# A helical minibinder against a Rhodobium lectin domain

The target was a calcium-mediated lectin domain-containing protein from Rhodobium: MASKTILLQSIPKNWYMAWNINTQAAFNICVTLKDDSKTYVDNQCNASQSFMPPLSTGYQQVVGSNMQLQITIASSDTIKTVLQPYSVPSDTGAIIGQGYNLLLEDSNDDDYNDLYASIIAWKASG

The starting binder had 87 residues: SSDDEDEEDEDQEQFQQLMQQLIQLQQQLFQLVRERAGVDADQAQALMKAAAKLAKTDDEARDLYDQVANIMKQLIDIAKRMVRRAS

Co-folded model of the target and the binder:
Amino acid sequence: MASKTILLQSIPKNWYMAWNINTQAAFNICVTLKDDSKTYVDNQCNASQSFMPPLSTGYQQVVGSNMQLQITIASSDTIKTVLQPYSVPSDTGAIIGQGYNLLLEDSNDDDYNDLYASIIAWKASG
Amino acid sequence: SSDDEDEEDEDQEQFQQLMQQLIQLQQQLFQLVRERAGVDADQAQALMKAAAKLAKTDDEARDLYDQVANIMKQLIDIAKRMVRRAS
């Protein structure tokens, strides 16, 4: 069993967060998305080689601080991920969006096929 | 400035736009599911599962479901480009 907690430090309280989590794997992948006040994805799991439906997708206002994504794979000894943060500036340079792309690295090739998570929070609801 | 930095800026803008489109299309799909499948659920996971079932027999639901899937594939393609560029 392997577990990994990924800190999404740039996701501000009271902003509006969208997430999309896709898995495509024969083994079970479980995900929790939470801050210190609310759980948005509560240990949801998927073990399917079908791309659709996603493990989870959603859009909610952020209630707390210290957003984190937890990944658990019972059949694995390690979890390797790549986290790519990004920001959305306004015309005046103020940051109005914060986001992350996360890919789970397959140990046998350079393609990140097993899990993908797209997360973005905007200052104002869309 | 380099071509890699210009491509990353374009990828970040496209990602932002695709996430907004995903929200809009999912809302349309979920409304169709509530109307035609009679599912009154608040959680997107339950609605997406019902959408997958409805899409097997409803052409409009299948069209929306396929558009949602296409956006998700594009989001993954952007993420892979950003990772390759950073590595």
């Amino acid at each position: 069993m392997a577990s990994k907690t990924i800190l999404l430090q740039s996701i501000p309280k009271n902003w509006y967060m969208a997430w999309n989590i896709n898995t495509q794997a024969a083994f079970n992948i479980c995900v929790t998305l939470k801050d210190d006040s609310k759980t948005y994805v509560d240990n949801q799991c998927n073990a399917s080689q079908s791309f659709m439906p996603p493990l989870s997708t959603g859009y909610q206002q952020v209630v707390g601080s210290n957003m984190q994504l937890q990944i658990t794979i019972a059949s694995s000894d390690t979890i390797k991920t790549v986290l790519q943060p990004y920001s959305v500036p306004s015309d005046t340079g103020a940051i109005i969006g914060q986001g992350y792309n996360l890919l789970l690295e397959d140990s046998n090739d350079d393609d990140y096929n097993d899990l993908y998570a797209s997360i973005i929070a905007w200052k104002a609801s869309g | 400035s380099s071509d890699d930095e210009d491509e990353e800026d374009e990828d970040q803008e496209q990602f932002q736009q695709l996430m907004q489109q995903l929200i809009q299309l999912q809302q349309q799909l979920f409304q169709l599911v509530r109307e035609r499948a009679g599912v009154d659920a608040d959680q997107a996971q339950a609605l997406m599962k019902a959408a997958a079932k409805l899409a097997k027999t409803d052409d409009e639901a299948r069209d929306l479901y396929d558009q949602v899937a296409n956006i998700m594939k594009q989001l993954i393609d952007i993420a892979k480009r950003m990772v390759r560029r950073a590595s």

The site consisted mostly of target strands, bearing Asn20, Thr57, Tyr59, Tyr86, Asn101, Tyr116 and Trp122, together with a loop running from Phe51 to Pro54. The binder lay against it mainly through helices 1 and 3, with a smaller contribution from helix 2. All structures and outcomes described here were computed, and none was measured. Each trial mutated the best binder so far, called the reference, and was compared with it.

## The Tyr59 patch and the Phe51 loop

Trial 1 combined E8D and I23V in helix 1 and was predicted to improve binding. The binder's Ile23 had packed against target Ala18, Tyr59 and Trp122, whereas valine kept only Tyr59. Position 8 went from grazing target Gln84 to having no stable contact. The shorter branched side chain may have fitted more comfortably, but the contacts did not explain the gain. This design became the reference.

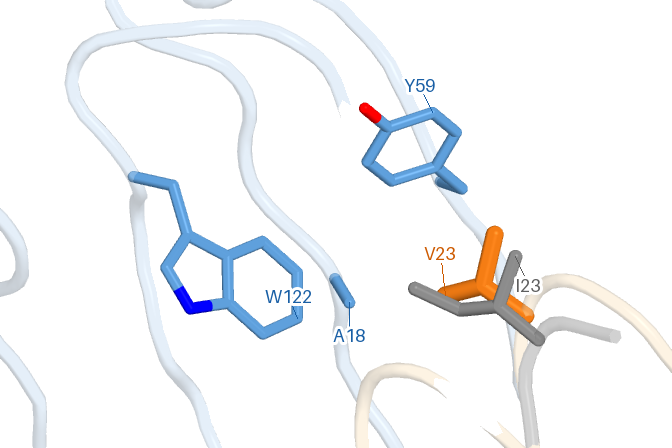
I23V beside target Ala18, Tyr59 and Trp122, with the old side chain gray, the new one orange and target residues blue. Here and below, any dashes link polar atoms that lie close in one sampled model; some don't hold up in repeat predictions, and the text doesn't count them.

In trial 2, M72F and K73R in helix 3 ranked far lower. The binder's Met72 had nestled among target Asn20, Phe51, Met52, Pro54 and Thr57, with Lys73 against Phe51. The mutant could not be placed reliably on the target, perhaps because a rigid ring could not follow a surface that suited flexible methionine.

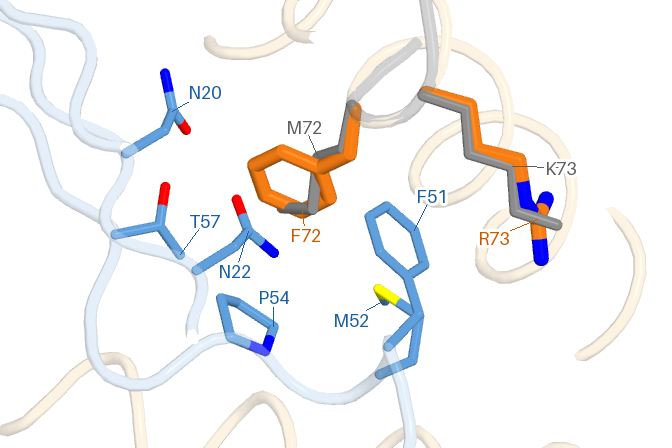
M72F and K73R with target Asn20, Phe51, Met52 and Pro54.

Q26E with M72A, in trial 3, was predicted to impair binding severely, and again the binding mode was uncertain. Alanine removed most of the side chain at binder position 72, while glutamate put a charge where Gln26 of helix 1 had hydrogen-bonded to target Thr57. Either could have contributed.

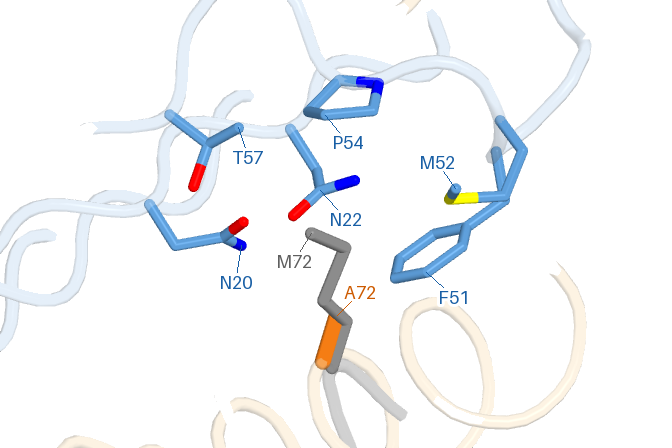
M72A with target Asn20, Phe51, Met52, Pro54 and Thr57.

Trial 4 paired V23L with Y65V and ranked far below the reference. Unlike valine, leucine at binder position 23 found no lasting hold on target Tyr59, which suggested that shape mattered as well as hydrophobicity. In helix 3, Val65 still touched target Met52, though with much less side chain than tyrosine had offered.

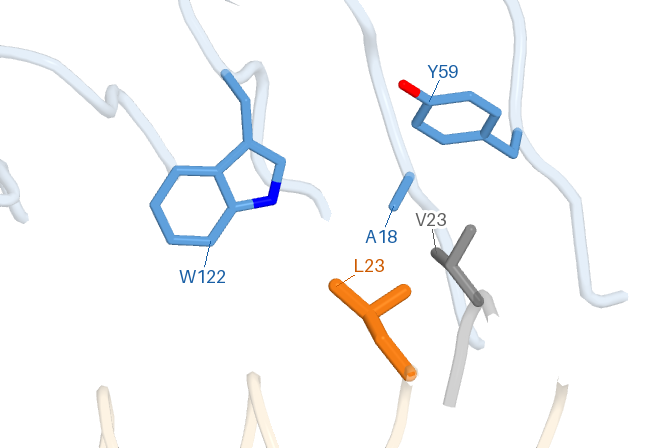
V23L near target Ala18, Tyr59 and Trp122.

Trial 5 introduced F15Q in helix 1 and M48F in helix 2, and the pair ranked higher. The binder's Phe15 had packed on target Tyr86, Asn101 and Ser118; glutamine kept Tyr86 and hydrogen-bonded to Asn101 and Tyr116. At binder position 48, phenylalanine added target Met52 to the Pro53 and Pro54 contacts of methionine. An amide among polar groups and a ring against prolines both made chemical sense, although their contributions could not be separated. Both were carried into the new reference.

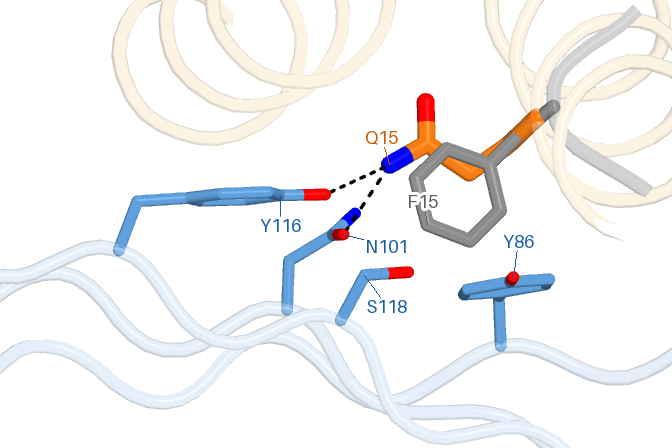
F15Q with target Tyr86, Asn101, Tyr116 and Ser118.

## Helix 3 and its neighbours on the target strands

M72A and L75M, in trial 6, were predicted to impair binding greatly. The binder's Ala72 retained only target Phe51, giving up Asn20, Met52 and Pro54, while Met75 stayed on Tyr116 as leucine had. The binder shifted, and its Gln12 and Gln15 left target Tyr86. A plausible reading was that Met72 helped seat the whole binder.

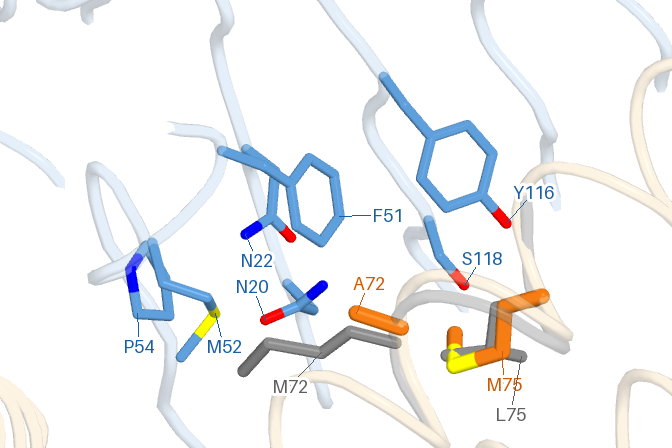
M72A and L75M with target Asn20, Phe51, Met52, Pro54 and Tyr116.

Trial 7, with V23A and F30W in helix 1, ranked lower. The binder's Ala23 still met target Tyr59, and Trp30 only brushed Thr57, as phenylalanine had. Alanine may have covered the tyrosine ring less well, but the contacts at both positions were little changed.

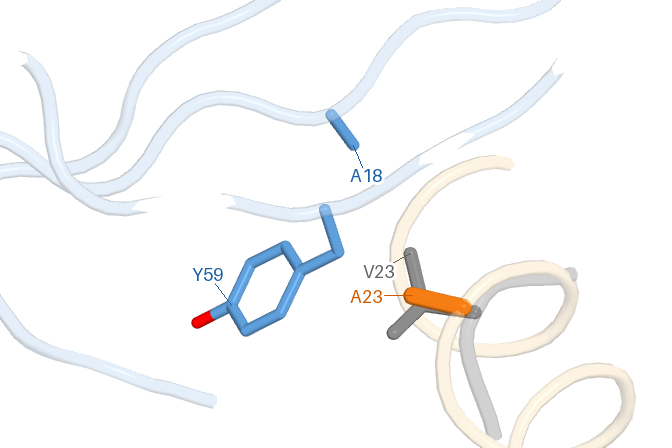
V23A beside target Ala18 and Tyr59.

In trial 8, I76W and M82S in helix 3 left the ranking about the same. The binder's Trp76 kept isoleucine's contacts with target Phe51 and Tyr116, spread over Asn22 to Gln24 and Asn113 to Leu115, and hydrogen-bonded to the Tyr112 backbone. Binder Ser82 traded methionine's packing on target Gln84 and Tyr86 for a hydrogen bond to Gln84. There was apparently room for a large ring, but no net gain, and the reference stood.

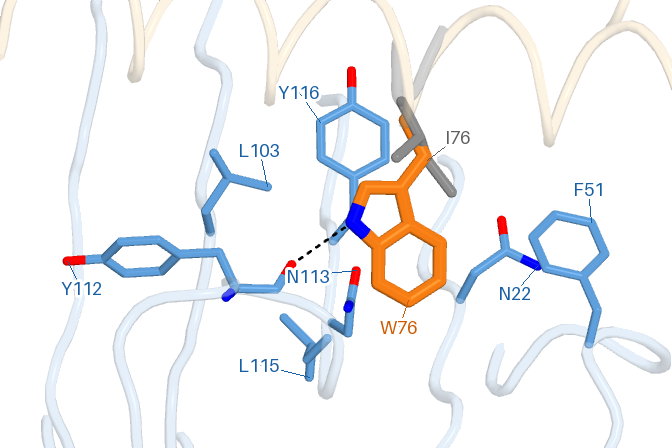
I76W with target Asn22, Phe51, Tyr112, Asn113, Leu115 and Tyr116.

Trial 9 made F48Y and K73Y and ranked far lower. The binder's Tyr48 still lay on target Met52, Pro53 and Pro54, and Tyr73 on Phe51. Farther away, binder Gln16 lost its hydrogen bond to target Trp122. An added hydroxyl on a nonpolar loop might have been costly, but the contacts hardly accounted for so large a fall.

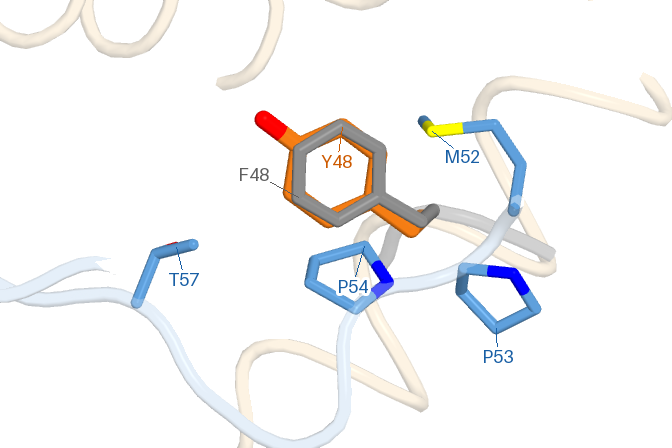
F48Y against target Met52, Pro53 and Pro54.

With Q16L and Q20W in helix 1, trial 10 showed little change in predicted binding. The binder's Leu16 kept target Val88 and gained Ile120, but could not make glutamine's hydrogen bond to Trp122. Binder Trp20 extended from target Trp122 to Tyr59 and Gly126. The added packing may simply have offset what was lost, including the bond from binder Gln15 to target Tyr116.

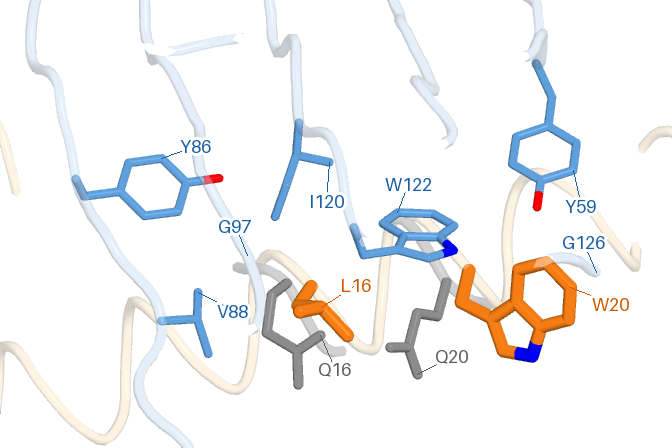
Q16L and Q20W with target Tyr59, Val88, Ile120, Trp122 and Gly126.

L75I and I76R, in trial 11, were predicted to impair binding sharply. Both binder residues kept their former partners, and Arg76 added a hydrogen bond to target Gln24. The binder nevertheless moved, and helix 1 lost contacts with target Tyr86 and its hydrogen bond to Trp122. Branching close to the backbone at 75, or a charge beside the aromatic rings at 76, may have unseated it.

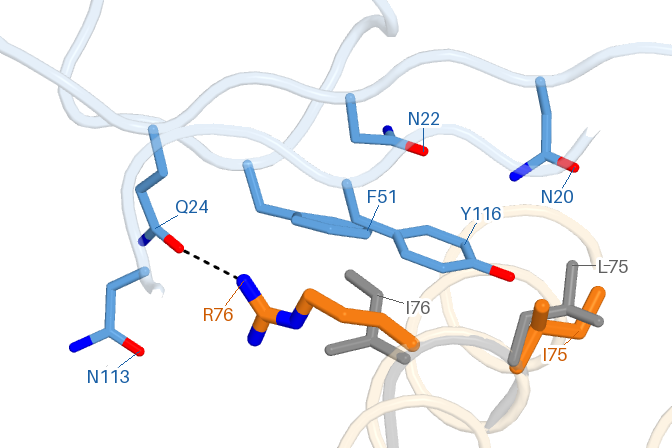
I76R and L75I with target Gln24, Phe51 and Tyr116.

## Thr57 and the Tyr116 surface

Trial 12 brought in Q26R and A44E and ranked about level with the reference. The binder's Arg26 preserved glutamine's hydrogen bond to target Thr57 and added one to its backbone. In helix 2, Glu44 kept alanine's contact with target Ser56 and also bonded to the side chain and backbone of Thr57. Such bonds may only have replaced those these groups would make with water.

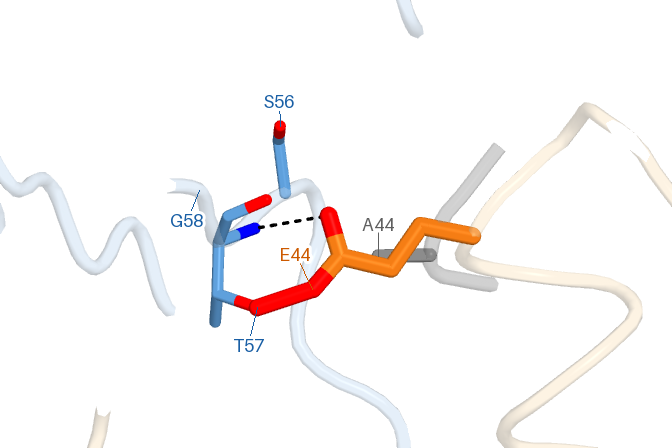
A44E with target Ser56, Thr57 and Gly58.

A79Y and A86H in helix 3 made little difference to predicted binding in trial 13. The binder's Ala79 had touched target Asn101 and Tyr116; tyrosine also reached Gln84, Leu102 and Leu103 and bonded to the backbone of Val82 and Gln84. However, binder Val83 lost target Val82 and Leu103, so one contact patch seemed to replace another. Binder His86 made no steady contact where alanine had skimmed target Gln84.

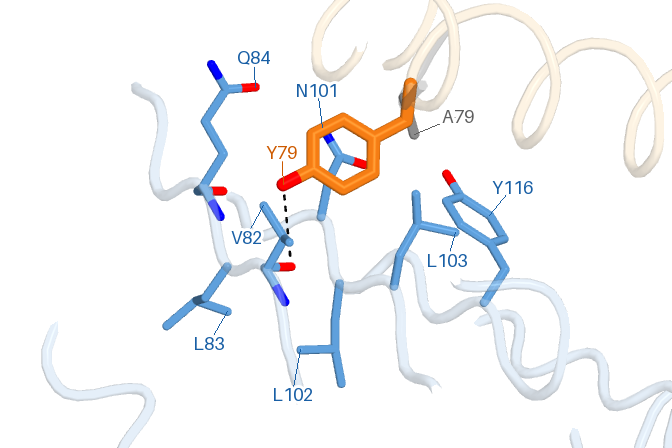
A79Y with target Val82, Gln84, Asn101, Leu103 and Tyr116.

Trial 14 combined V23I with L75W and ranked far lower. The binder's Ile23 regained target Ala18 and Trp122, and Trp75 reached beyond Tyr116 to Asn20, Ala117 and Ser118. Meanwhile, target Tyr116 lost its hydrogen bond from binder Gln15 and its packing with Ala79. The indole may have crowded those neighbours, although the trial also undid a mutation from trial 1.

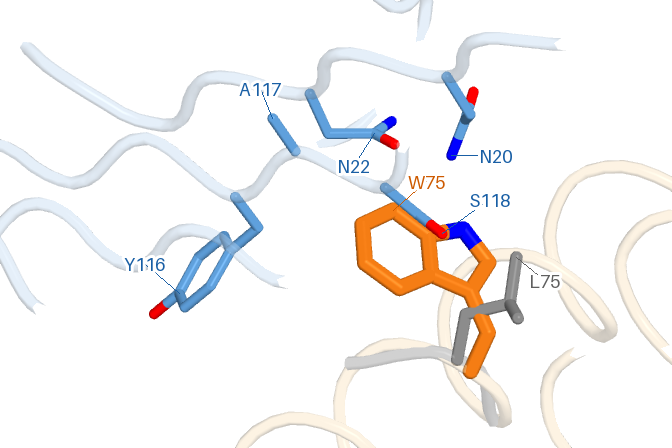
L75W with target Asn20, Tyr116, Ala117 and Ser118.

In trial 15, Q20S and I76V ranked much like the reference. The binder's Ser20 still touched target Trp122, and Val76 still met Phe51 and Tyr116. Neither position appeared to need its full original length.

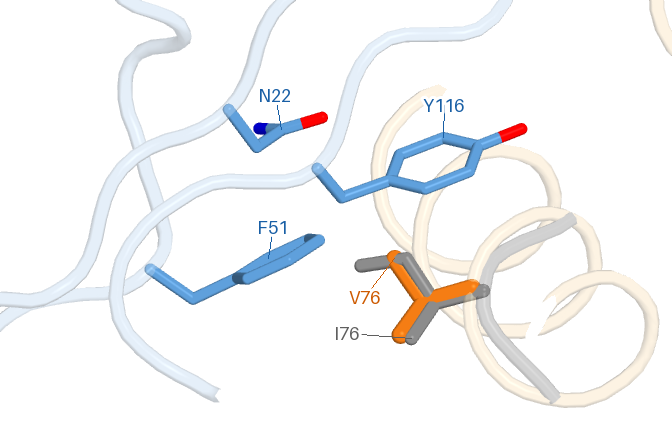
I76V with target Asn22, Phe51 and Tyr116.

## The Tyr86 and Trp122 face, the loop and Ser56

Trial 16 made Q15S and F48N, which were predicted to impair binding. The binder's Ser15 only skimmed target Tyr86 and Asn101, apparently too short for glutamine's hydrogen bonds. Binder Asn48 kept target Pro54 and bonded to Thr57, but gave up Met52 and Pro53, and neighbouring Gln45 of the binder lost target Leu55. The result supported the trial 5 pair without saying which member mattered more.

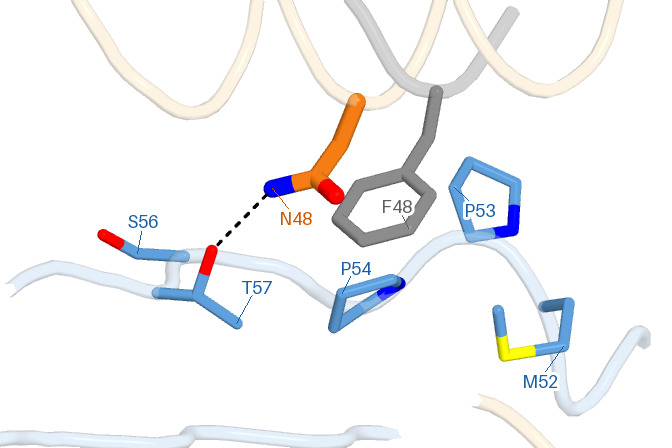
F48N with target Met52, Pro53, Pro54 and Thr57.

Q16E with M72Q ranked lower in trial 17. The binder's Glu16 kept the hydrogen bond to target Trp122 and packed more widely. Binder Gln72 bonded to target Asn20 and Asn22 but let go of Phe51, Met52 and Pro54. Polar bonds seemed a poor substitute for methionine's packing on the loop, though the new charge at 16 could also have been costly.

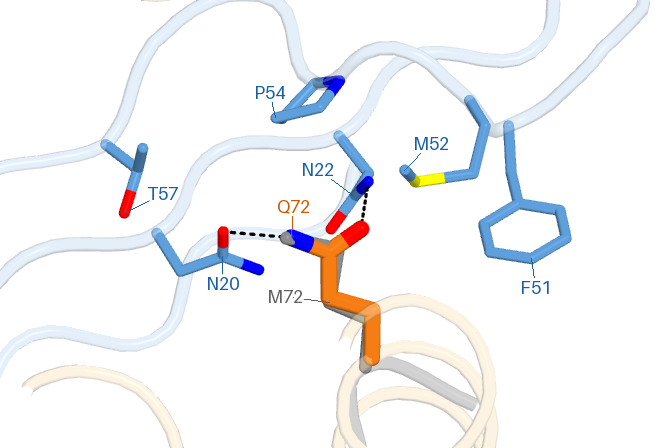
M72Q with target Asn20, Asn22, Phe51, Met52 and Pro54.

Predicted binding held roughly steady in trial 18, with Q12Y and Q16Y in helix 1. The binder's Tyr12 packed on target Tyr86, as glutamine had. Binder Tyr16 covered target Val88, Ile96, Ile120 and Trp122 without the former hydrogen bond. As in trial 10, that bond seemed dispensable when nonpolar packing took its place.

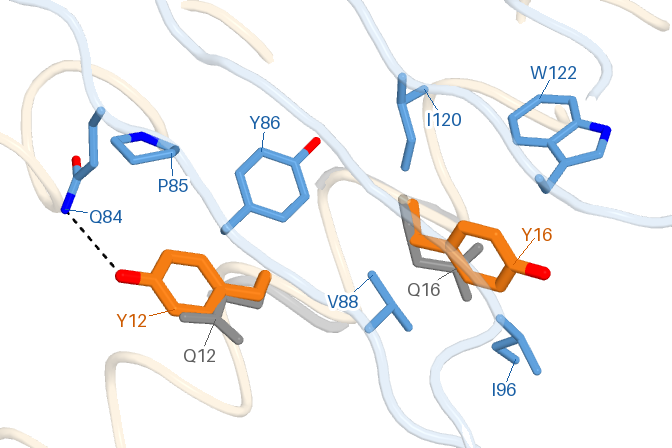
Q16Y and Q12Y with target Tyr86, Val88, Ile96, Ile120 and Trp122.

Trial 19 paired Q20F with A44G and ranked far lower. The binder's Phe20 remained on target Trp122, while Gly44 lost Ser56 and only grazed Thr57. The hydrogen bonds from binder Gln15 and Gln16 to target Tyr116 and Trp122 also disappeared. Since position 20 had accepted both serine and tryptophan, glycine loosening helix 2 was the likelier cause.

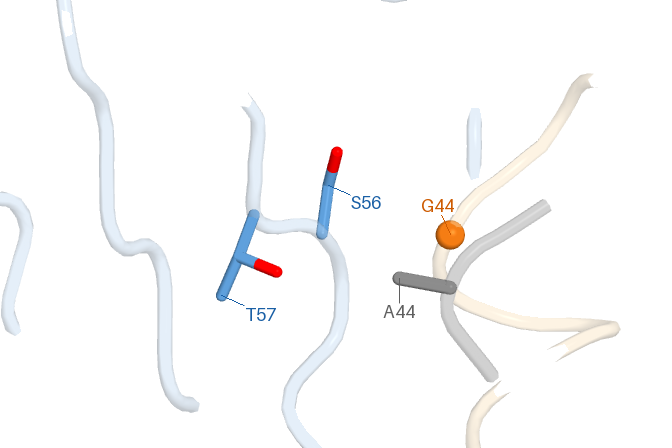
A44G beside target Ser56 and Thr57.

## The interface as a whole

The best design was the reference from trial 5, carrying E8D, F15Q, I23V and M48F. It ranked far higher than the start, and its interface was predicted with confidence.

Its sequence was: SSDDEDEDDEDQEQQQQLMQQLVQLQQQLFQLVRERAGVDADQAQALFKAAAKLAKTDDEARDLYDQVANIMKQLIDIAKRMVRRAS

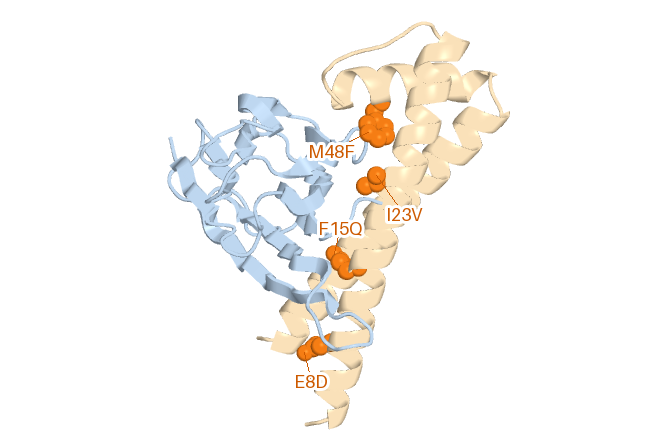
The final complex, with the target pale blue, the binder pale orange and side chains that differ from the start as orange spheres.

The predictions favored nonpolar cover for the target's Phe51 to Pro54 loop, supplied by flexible methionine at binder position 72 and phenylalanine at 48. On the strands, they favored binder Gln15, long enough to hydrogen-bond to target Asn101 and Tyr116, a compact Val23 against Tyr59, and Leu75 on Tyr116. Binder Met19 lay across target Ala18 to Asn20, Ser118, Ile120 and Trp122, but was never varied. Because mutations came in pairs, each of these preferences remained an inference.

Binder positions 16, 20 and 76 tolerated several side chains, yet larger rings there, or extra hydrogen bonds to target Thr57, brought no net predicted gain. The predictions argued against replacing Met72 or Leu75, since every design that did so ranked lower, and more tentatively against replacing Lys73 or putting glycine at 44. Overall, they favored side chains that fitted their own patch while preserving their neighbours' contacts.